User: How does a nanobody grip a surface where hydrophobic side chains lie among many charged ones, mostly acidic? The site is on the universal stress protein UspA from Photobacterium.

Target: MFSKIMVPVDLRHEEQLTKSLDVVAKLAKVYGSKVVFVGVSLAAPTEISRNPEEYKAKLALFTQEQSDLHNIDAESHPIFSVDPTADLNKKLLDAIDEIGADLILMATHIPNVSDYIFANHGNYISDHADISVFLVRG

Starting nanobody: ELQLVESGGGLVQAGGSLTVSCAASGRGFSRYRLGWSRQAPGKERELVAVISTKGYKAYADTVKGRFTISRDNAKNTLYLQMNSLKPEDTAMYYCAALRLLEDPGDYWGQGTQVTVSG

Folding the sequences together gives this model.
Amino acid sequence: MFSKIMVPVDLRHEEQLTKSLDVVAKLAKVYGSKVVFVGVSLAAPTEISRNPEEYKAKLALFTQEQSDLHNIDAESHPIFSVDPTADLNKKLLDAIDEIGADLILMATHIPNVSDYIFANHGNYISDHADISVFLVRG
Amino acid sequence: ELQLVESGGGLVQAGGSLTVSCAASGRGFSRYRLGWSRQAPGKERELVAVISTKGYKAYADTVKGRFTISRDNAKNTLYLQMNSLKPEDTAMYYCAALRLLEDPGDYWGQGTQVTVSG
């Protein structure tokens, strides 16, 4: 059960994800799950990320750090979005199928963070995903 | 605060090897992720390699298998070993210290020029 857990992450807010990362680490140990960190970057260059290769490398490093910190089997899956307000829900649902995940775990309601990229997406994902959804408030 | 100075750049023939270094002064070197970026004339700056506080490494696909990033926390020094160099690797190489992966406000050096001739 829960052989592959998809975890969307916002690398601009790593420090705010501690609770959800602890939850997924415990779940992965209990079920022997592989964890897939899904990061979303804008397709167009920004001051923070210039191109897809840069973002891929950063997400891979984050994934290695989490794998070591929590002693879990983790991999990375970058997503590039032209307009997250229009396409993020679809891209997350598509990623579930591409990964073959049977659980998606999302941090929601992060206090004092107005630009959290997955804000307001948890309800849509729970209504439309064909797999289990775990929303971590927090 | 952390100050970063790159060195070891120069002219090298295609197929050759070169190591560039980044010396840090200040406090807390071992608590930073470190990286190398490069900028060729007329191009955007691009990340080449990044290394975690515990030594995990990630590379851009264009250099994977040819470049090796490493750090020596005892010497406060970051390295980039570049093998099988191509003319396309010609660029100014910059080191950086990062607290957050997606935070451009971190420390940068002045750069060291690497030129690969055919």

Expert: It has to cover the hydrophobic groups without burying unpaired charges. At the start, its CDR2 lies against the target helix bearing L61, while CDR3 reaches the target loop around E14. All structures and outcomes here are computed, and none is confirmed by experiment. Numbering is sequential along each chain, and changes are always in the binder.

User: Does K57T with E102L give a stronger binder, a weaker one, or no change?

Expert: A stronger binder is predicted, and this variant becomes the baseline. Binder T57 loses a backbone hydrogen bond to target Q64. L102 gives up a salt bridge to target K58 and contact with I48, but still rests on L11, R12 and Y55. Leucine may suit those partly nonpolar neighbors, though neither change can be credited alone.

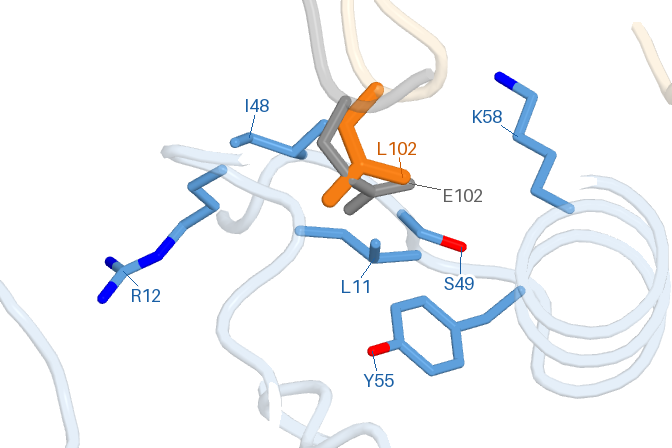
E102L beside target L11, R12, Y55 and K58, with the old side chain gray, the new one orange and target residues blue. Throughout, dashed lines are the polar contacts of just the one model drawn; the description keeps to bonds found in a majority of the models.

User: What do T57S and L101V do to binding?

Expert: They sharply weaken predicted binding. Binder position 57 only grazes target L61 either way. L101 fits against target K58 and F62 and makes backbone hydrogen bonds to E14 and K58, whereas V101 merely brushes L11, R12 and I48. That loss is the likelier cause.

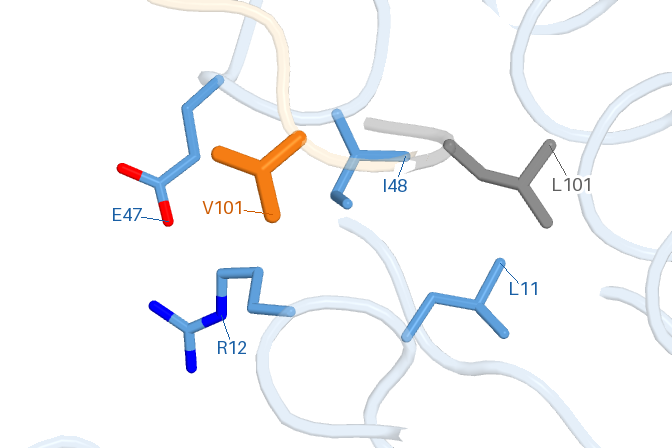
L101V near target L11, R12 and I48, with the old binder laid onto the new pose.

User: Is R99L with L101N expected to enhance or reduce affinity?

Expert: It is expected to reduce it greatly. The pair removes both the arginine that bridges to target E15 and the leucine against F62. No reliable pose emerges, and either loss could be responsible.

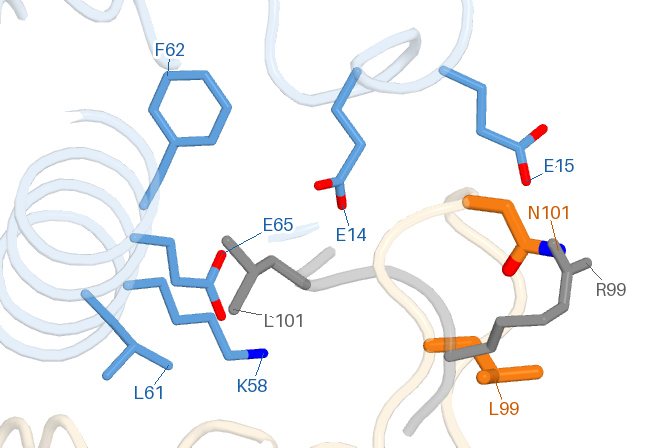
R99L and L101N laid onto the earlier pose, near target E15, K58 and F62.

User: Where does Y56D fall: stronger, weaker or unchanged?

Expert: Much weaker, by prediction. Binder Y56 lies against target Q64 and D68 and hydrogen-bonds to D68. Aspartate still reaches both, but loses that bond and puts a negative charge beside D68, which probably repels it. Nearby contacts rearrange too, with binder S52 leaving target L61.

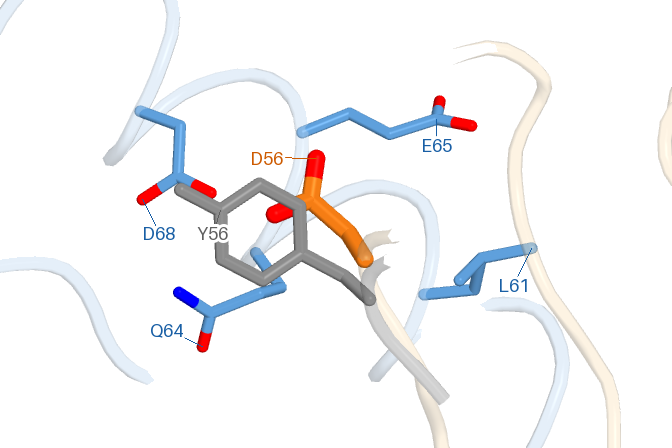
Y56D beside target Q64, E65 and D68.

User: How does S52Y affect binding?

Expert: Modelled binding drops steeply. The small binder S52 sits against target L61 and E65, where an aromatic ring may lack room. The variant cannot be placed with confidence, so crowding remains an inference.

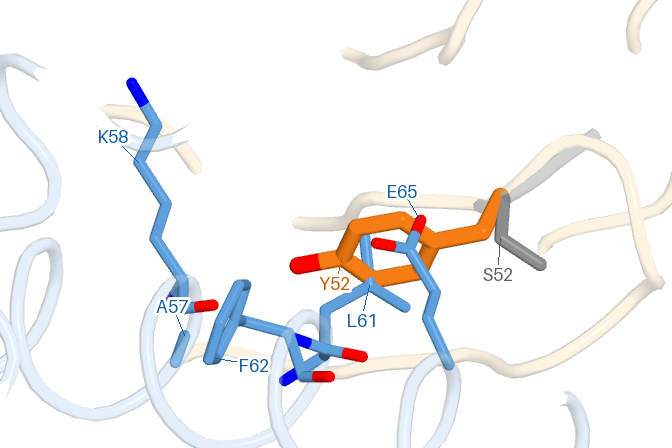
S52Y laid onto the earlier pose, near target L61 and E65.

User: Should T57L with L101I raise or lower affinity?

Expert: Expected affinity is far lower, with no dependable pose. Binder T57 has little target contact to lose, so suspicion falls on position 101. Isoleucine branches closer to the backbone than leucine and may fit poorly against target K58 and F62, although T57L could contribute.

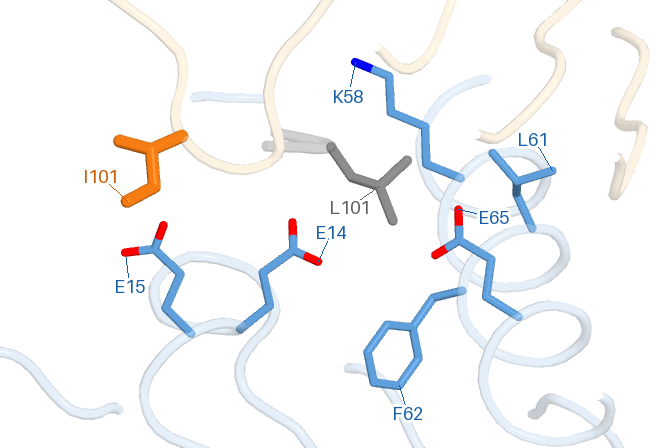
L101I laid onto the earlier pose, near target E14, K58 and F62.

User: How would you sort R33N with I51M: stronger, weaker or the same?

Expert: Far weaker in the prediction, and its placement is uncertain. Binder R33 forms salt bridges with target E14 and E65, which a short, neutral asparagine cannot reproduce. Binder I51 only skims target L61, so the lost charge seems more important, but this pair does not isolate it.

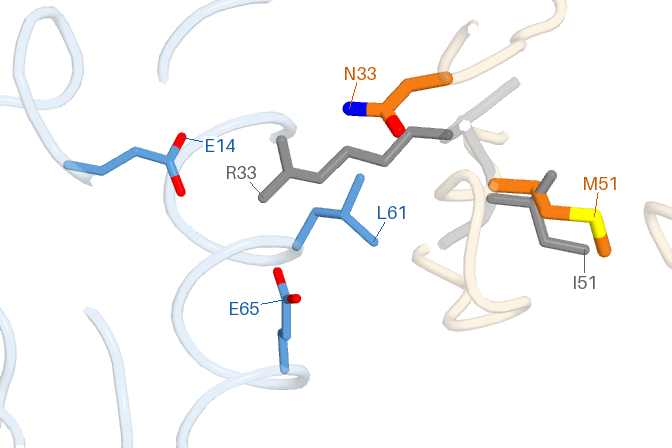
R33N and I51M with target E14, L61 and E65.

User: What happens to binding with S52I and Y56N?

Expert: It is predicted to weaken. Binder I52 keeps contact with target L61 and E65, but N56 loses tyrosine's hold on D68 and hardly reaches Q64. The pose also shifts, taking binder L47 off target E54 and costing L101 its packing against target K58. Either change could drive that movement.

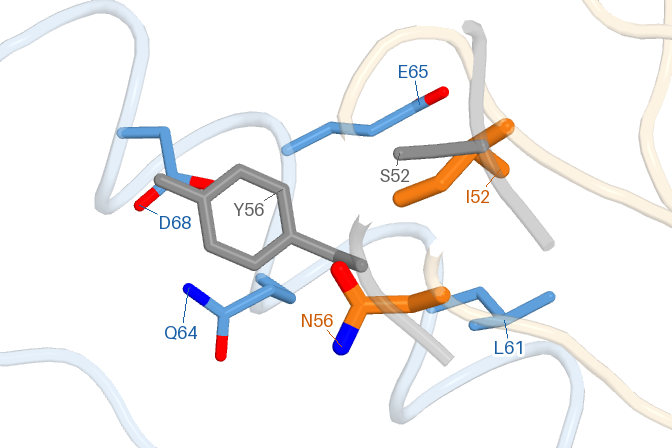
S52I and Y56N beside target L61, Q64, E65 and D68.

User: Is V50Y likely to be affinity-enhancing or affinity-reducing?

Expert: Strongly reducing is the expectation. Binder V50 makes a compact hydrophobic contact with target L61. With tyrosine there is no trustworthy pose, perhaps because the ring holds the surfaces apart.

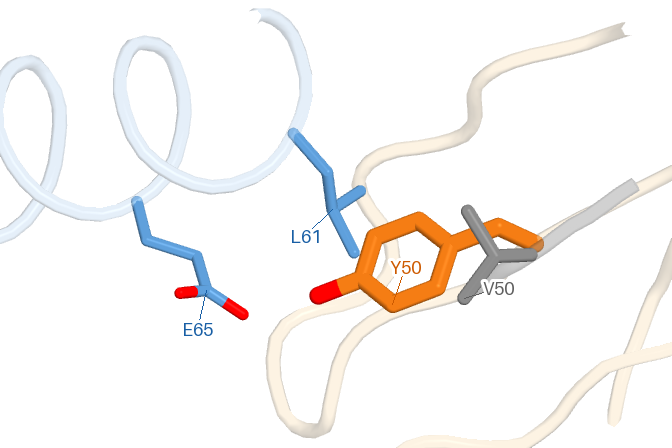
V50Y laid onto the earlier pose, near target L61 and E65.

User: Which bin does R33H go in: stronger, weaker or no change?

Expert: Weaker, by a large computed margin, with the pose unresolved. Histidine is shorter than arginine and mostly neutral, so it probably cannot bridge target E14 and E65. As a single change, it shows that binder R33 matters to the prediction in its own right.

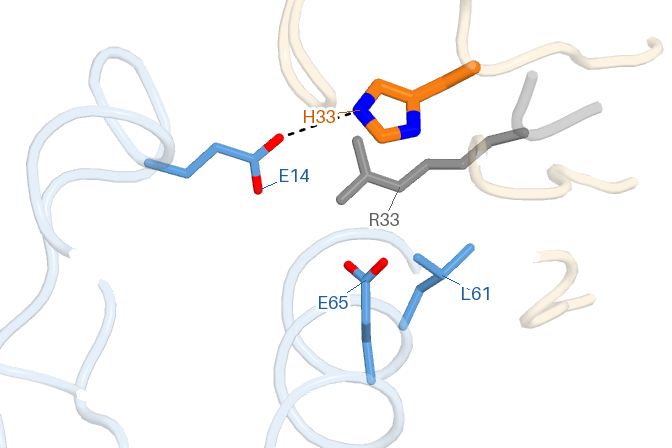
R33H with target E14, L61 and E65.

User: What does L101Y do to binding?

Expert: It severely weakens predicted binding, and no convincing complex forms. The space that binder L101 occupies by target K58 and F62 may not accept a long, flat ring. Taken with the other variants here, this suggests that leucine's shape matters as well as its hydrophobicity.

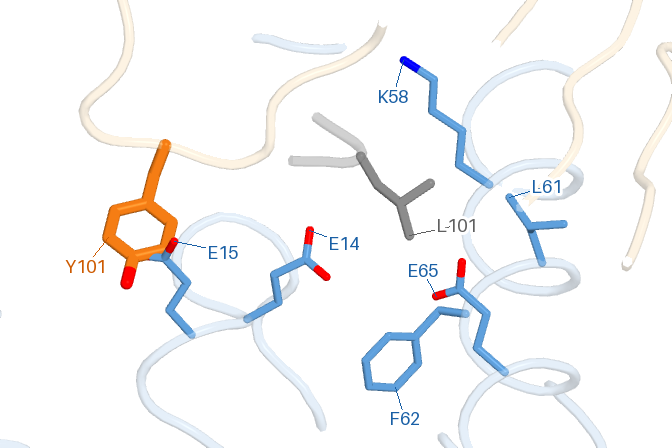
L101Y laid onto the earlier pose, near target E14, K58 and F62.

User: Would V50W be expected to increase or decrease affinity?

Expert: A large decrease is expected, again without a settled pose. Tryptophan is bulkier even than tyrosine, consistent with limited room where binder V50 meets target L61.

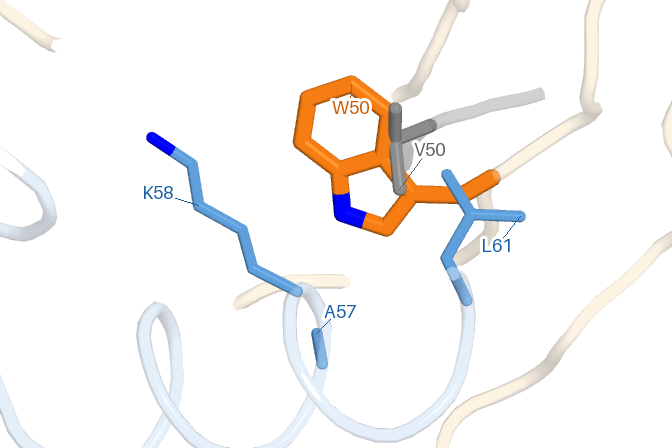
V50W with target A57, K58 and L61.

User: Is the variant with Y56L and T57A stronger, weaker or unchanged?

Expert: Stronger, as modelled, and both changes join the baseline. Binder L56 forgoes the hydrogen bond to target D68 but lies along Q64, E65 and D68, plausibly against the carbon portions of their side chains. Binder A57 makes a backbone hydrogen bond to target Q64 that T57 lacks. The gain could come from either or both.

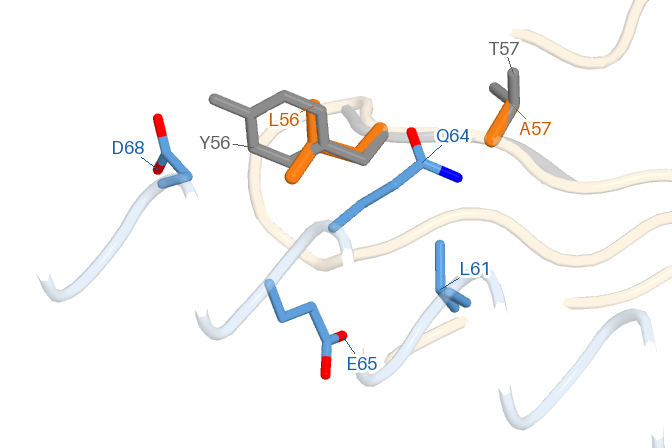
Y56L and T57A beside target L61, Q64, E65 and D68.

User: What effect does G105P have on binding?

Expert: It strengthens predicted binding and is carried into the baseline. Neither residue at this CDR3 position has lasting contact with the target, so direct contacts do not explain the result. Binder L101 does gain packing against target E14. Proline restricts the backbone far more than glycine and may steady the loop in a useful shape.

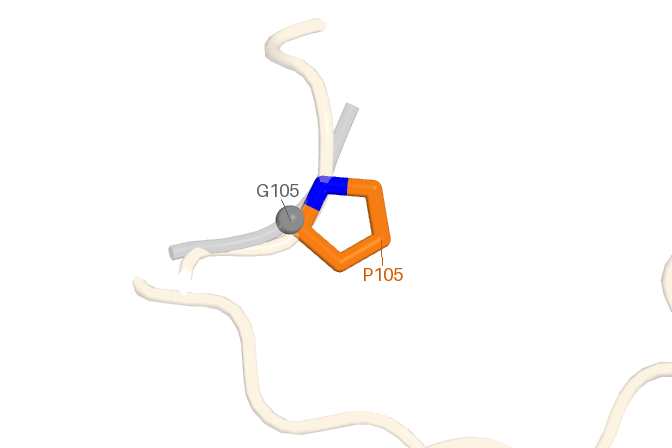
G105P, with no target residue close enough to be drawn.

User: Is L101P expected to enhance affinity or reduce it?

Expert: It is expected to reduce it heavily. Binder P101 still touches target E14 and K58 and keeps the backbone hydrogen bond to K58, but loses the one to E14 and the contact with F62. Proline's missing amide hydrogen and shorter reach could account for those losses.

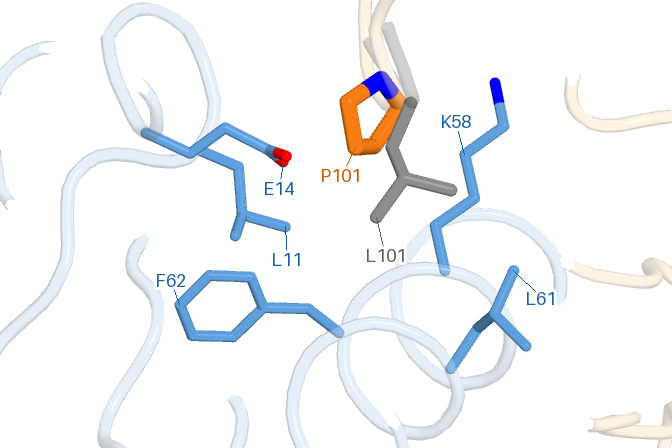
L101P beside target E14, K58 and F62.

User: Where does V50F with S52K belong: stronger, weaker or no different?

Expert: Much weaker is the prediction, with no clear binding arrangement. Both changes enlarge small binder residues that touch target L61. Lysine could in principle pair with target E65, but crowding may outweigh that attraction.

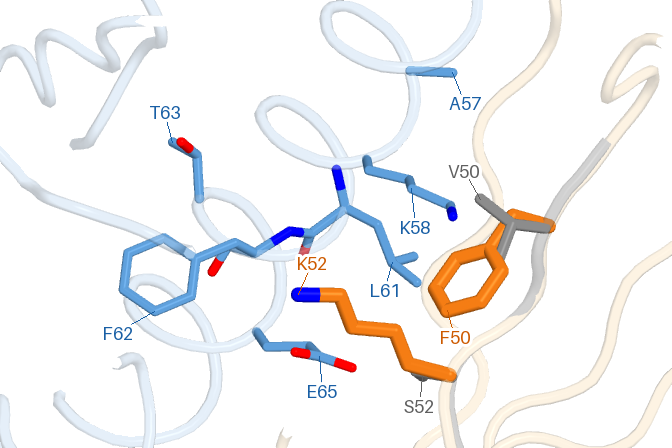
V50F and S52K laid onto the earlier pose, near target K58, L61 and E65.

User: How does binding respond to S52A with L98F?

Expert: Computed binding weakens greatly. Binder A52 keeps contact with target E65 but loses L61, while position 98 only brushes target K58 before and after. So small a contact difference does not fully explain the drop. Serine's hydroxyl may matter, or phenylalanine may disturb CDR3.

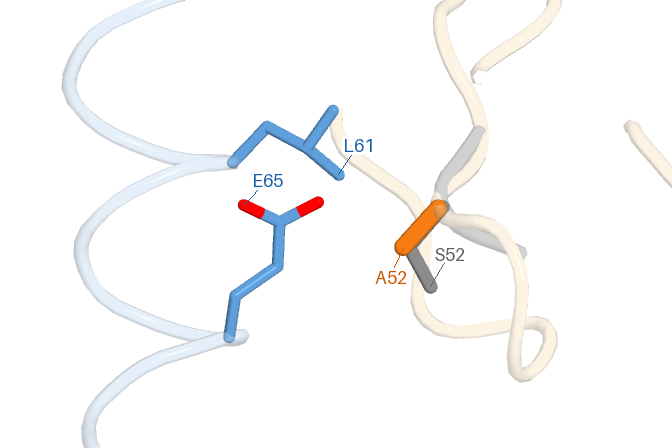
S52A beside target L61 and E65.

User: Which design ranks highest overall?

Expert: The baseline carrying Y56L, K57A, E102L and G105P relative to the start. It is predicted to bind far better than the starting nanobody, and its interface is modelled with confidence.

Final sequence: ELQLVESGGGLVQAGGSLTVSCAASGRGFSRYRLGWSRQAPGKERELVAVISTKGLAAYADTVKGRFTISRDNAKNTLYLQMNSLKPEDTAMYYCAALRLLLDPPDYWGQGTQVTVSG

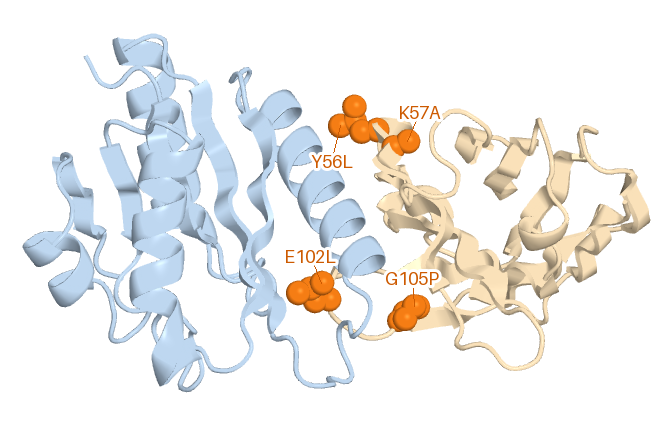
The whole final complex, with the target pale blue, the binder pale orange and the side chains that differ from the start as orange spheres.

User: What does this target want from a binder?

Expert: The predictions favor closely fitting side chains on its hydrophobic patches, with positive charge facing its acids. The clearest preferences are binder R33, bridging target E14 and E65, and binder L101, fitting against target K58 and F62 while its backbone bonds to E14 and K58. Over target L61, they favor the compact binder residues V50 and S52.

They also favor leucine at binder position 56 with alanine at 57 along the helix, and leucine at 102 against target L11 and Y55, though the evidence for these comes from paired changes. Proline is favored at binder position 105, away from direct contact.

In the binder, the predictions argue against aromatic bulk at 50 or 52, losing the arginine at 33, placing an acid at 56 beside target D68, and replacing L101, even with another hydrophobic residue.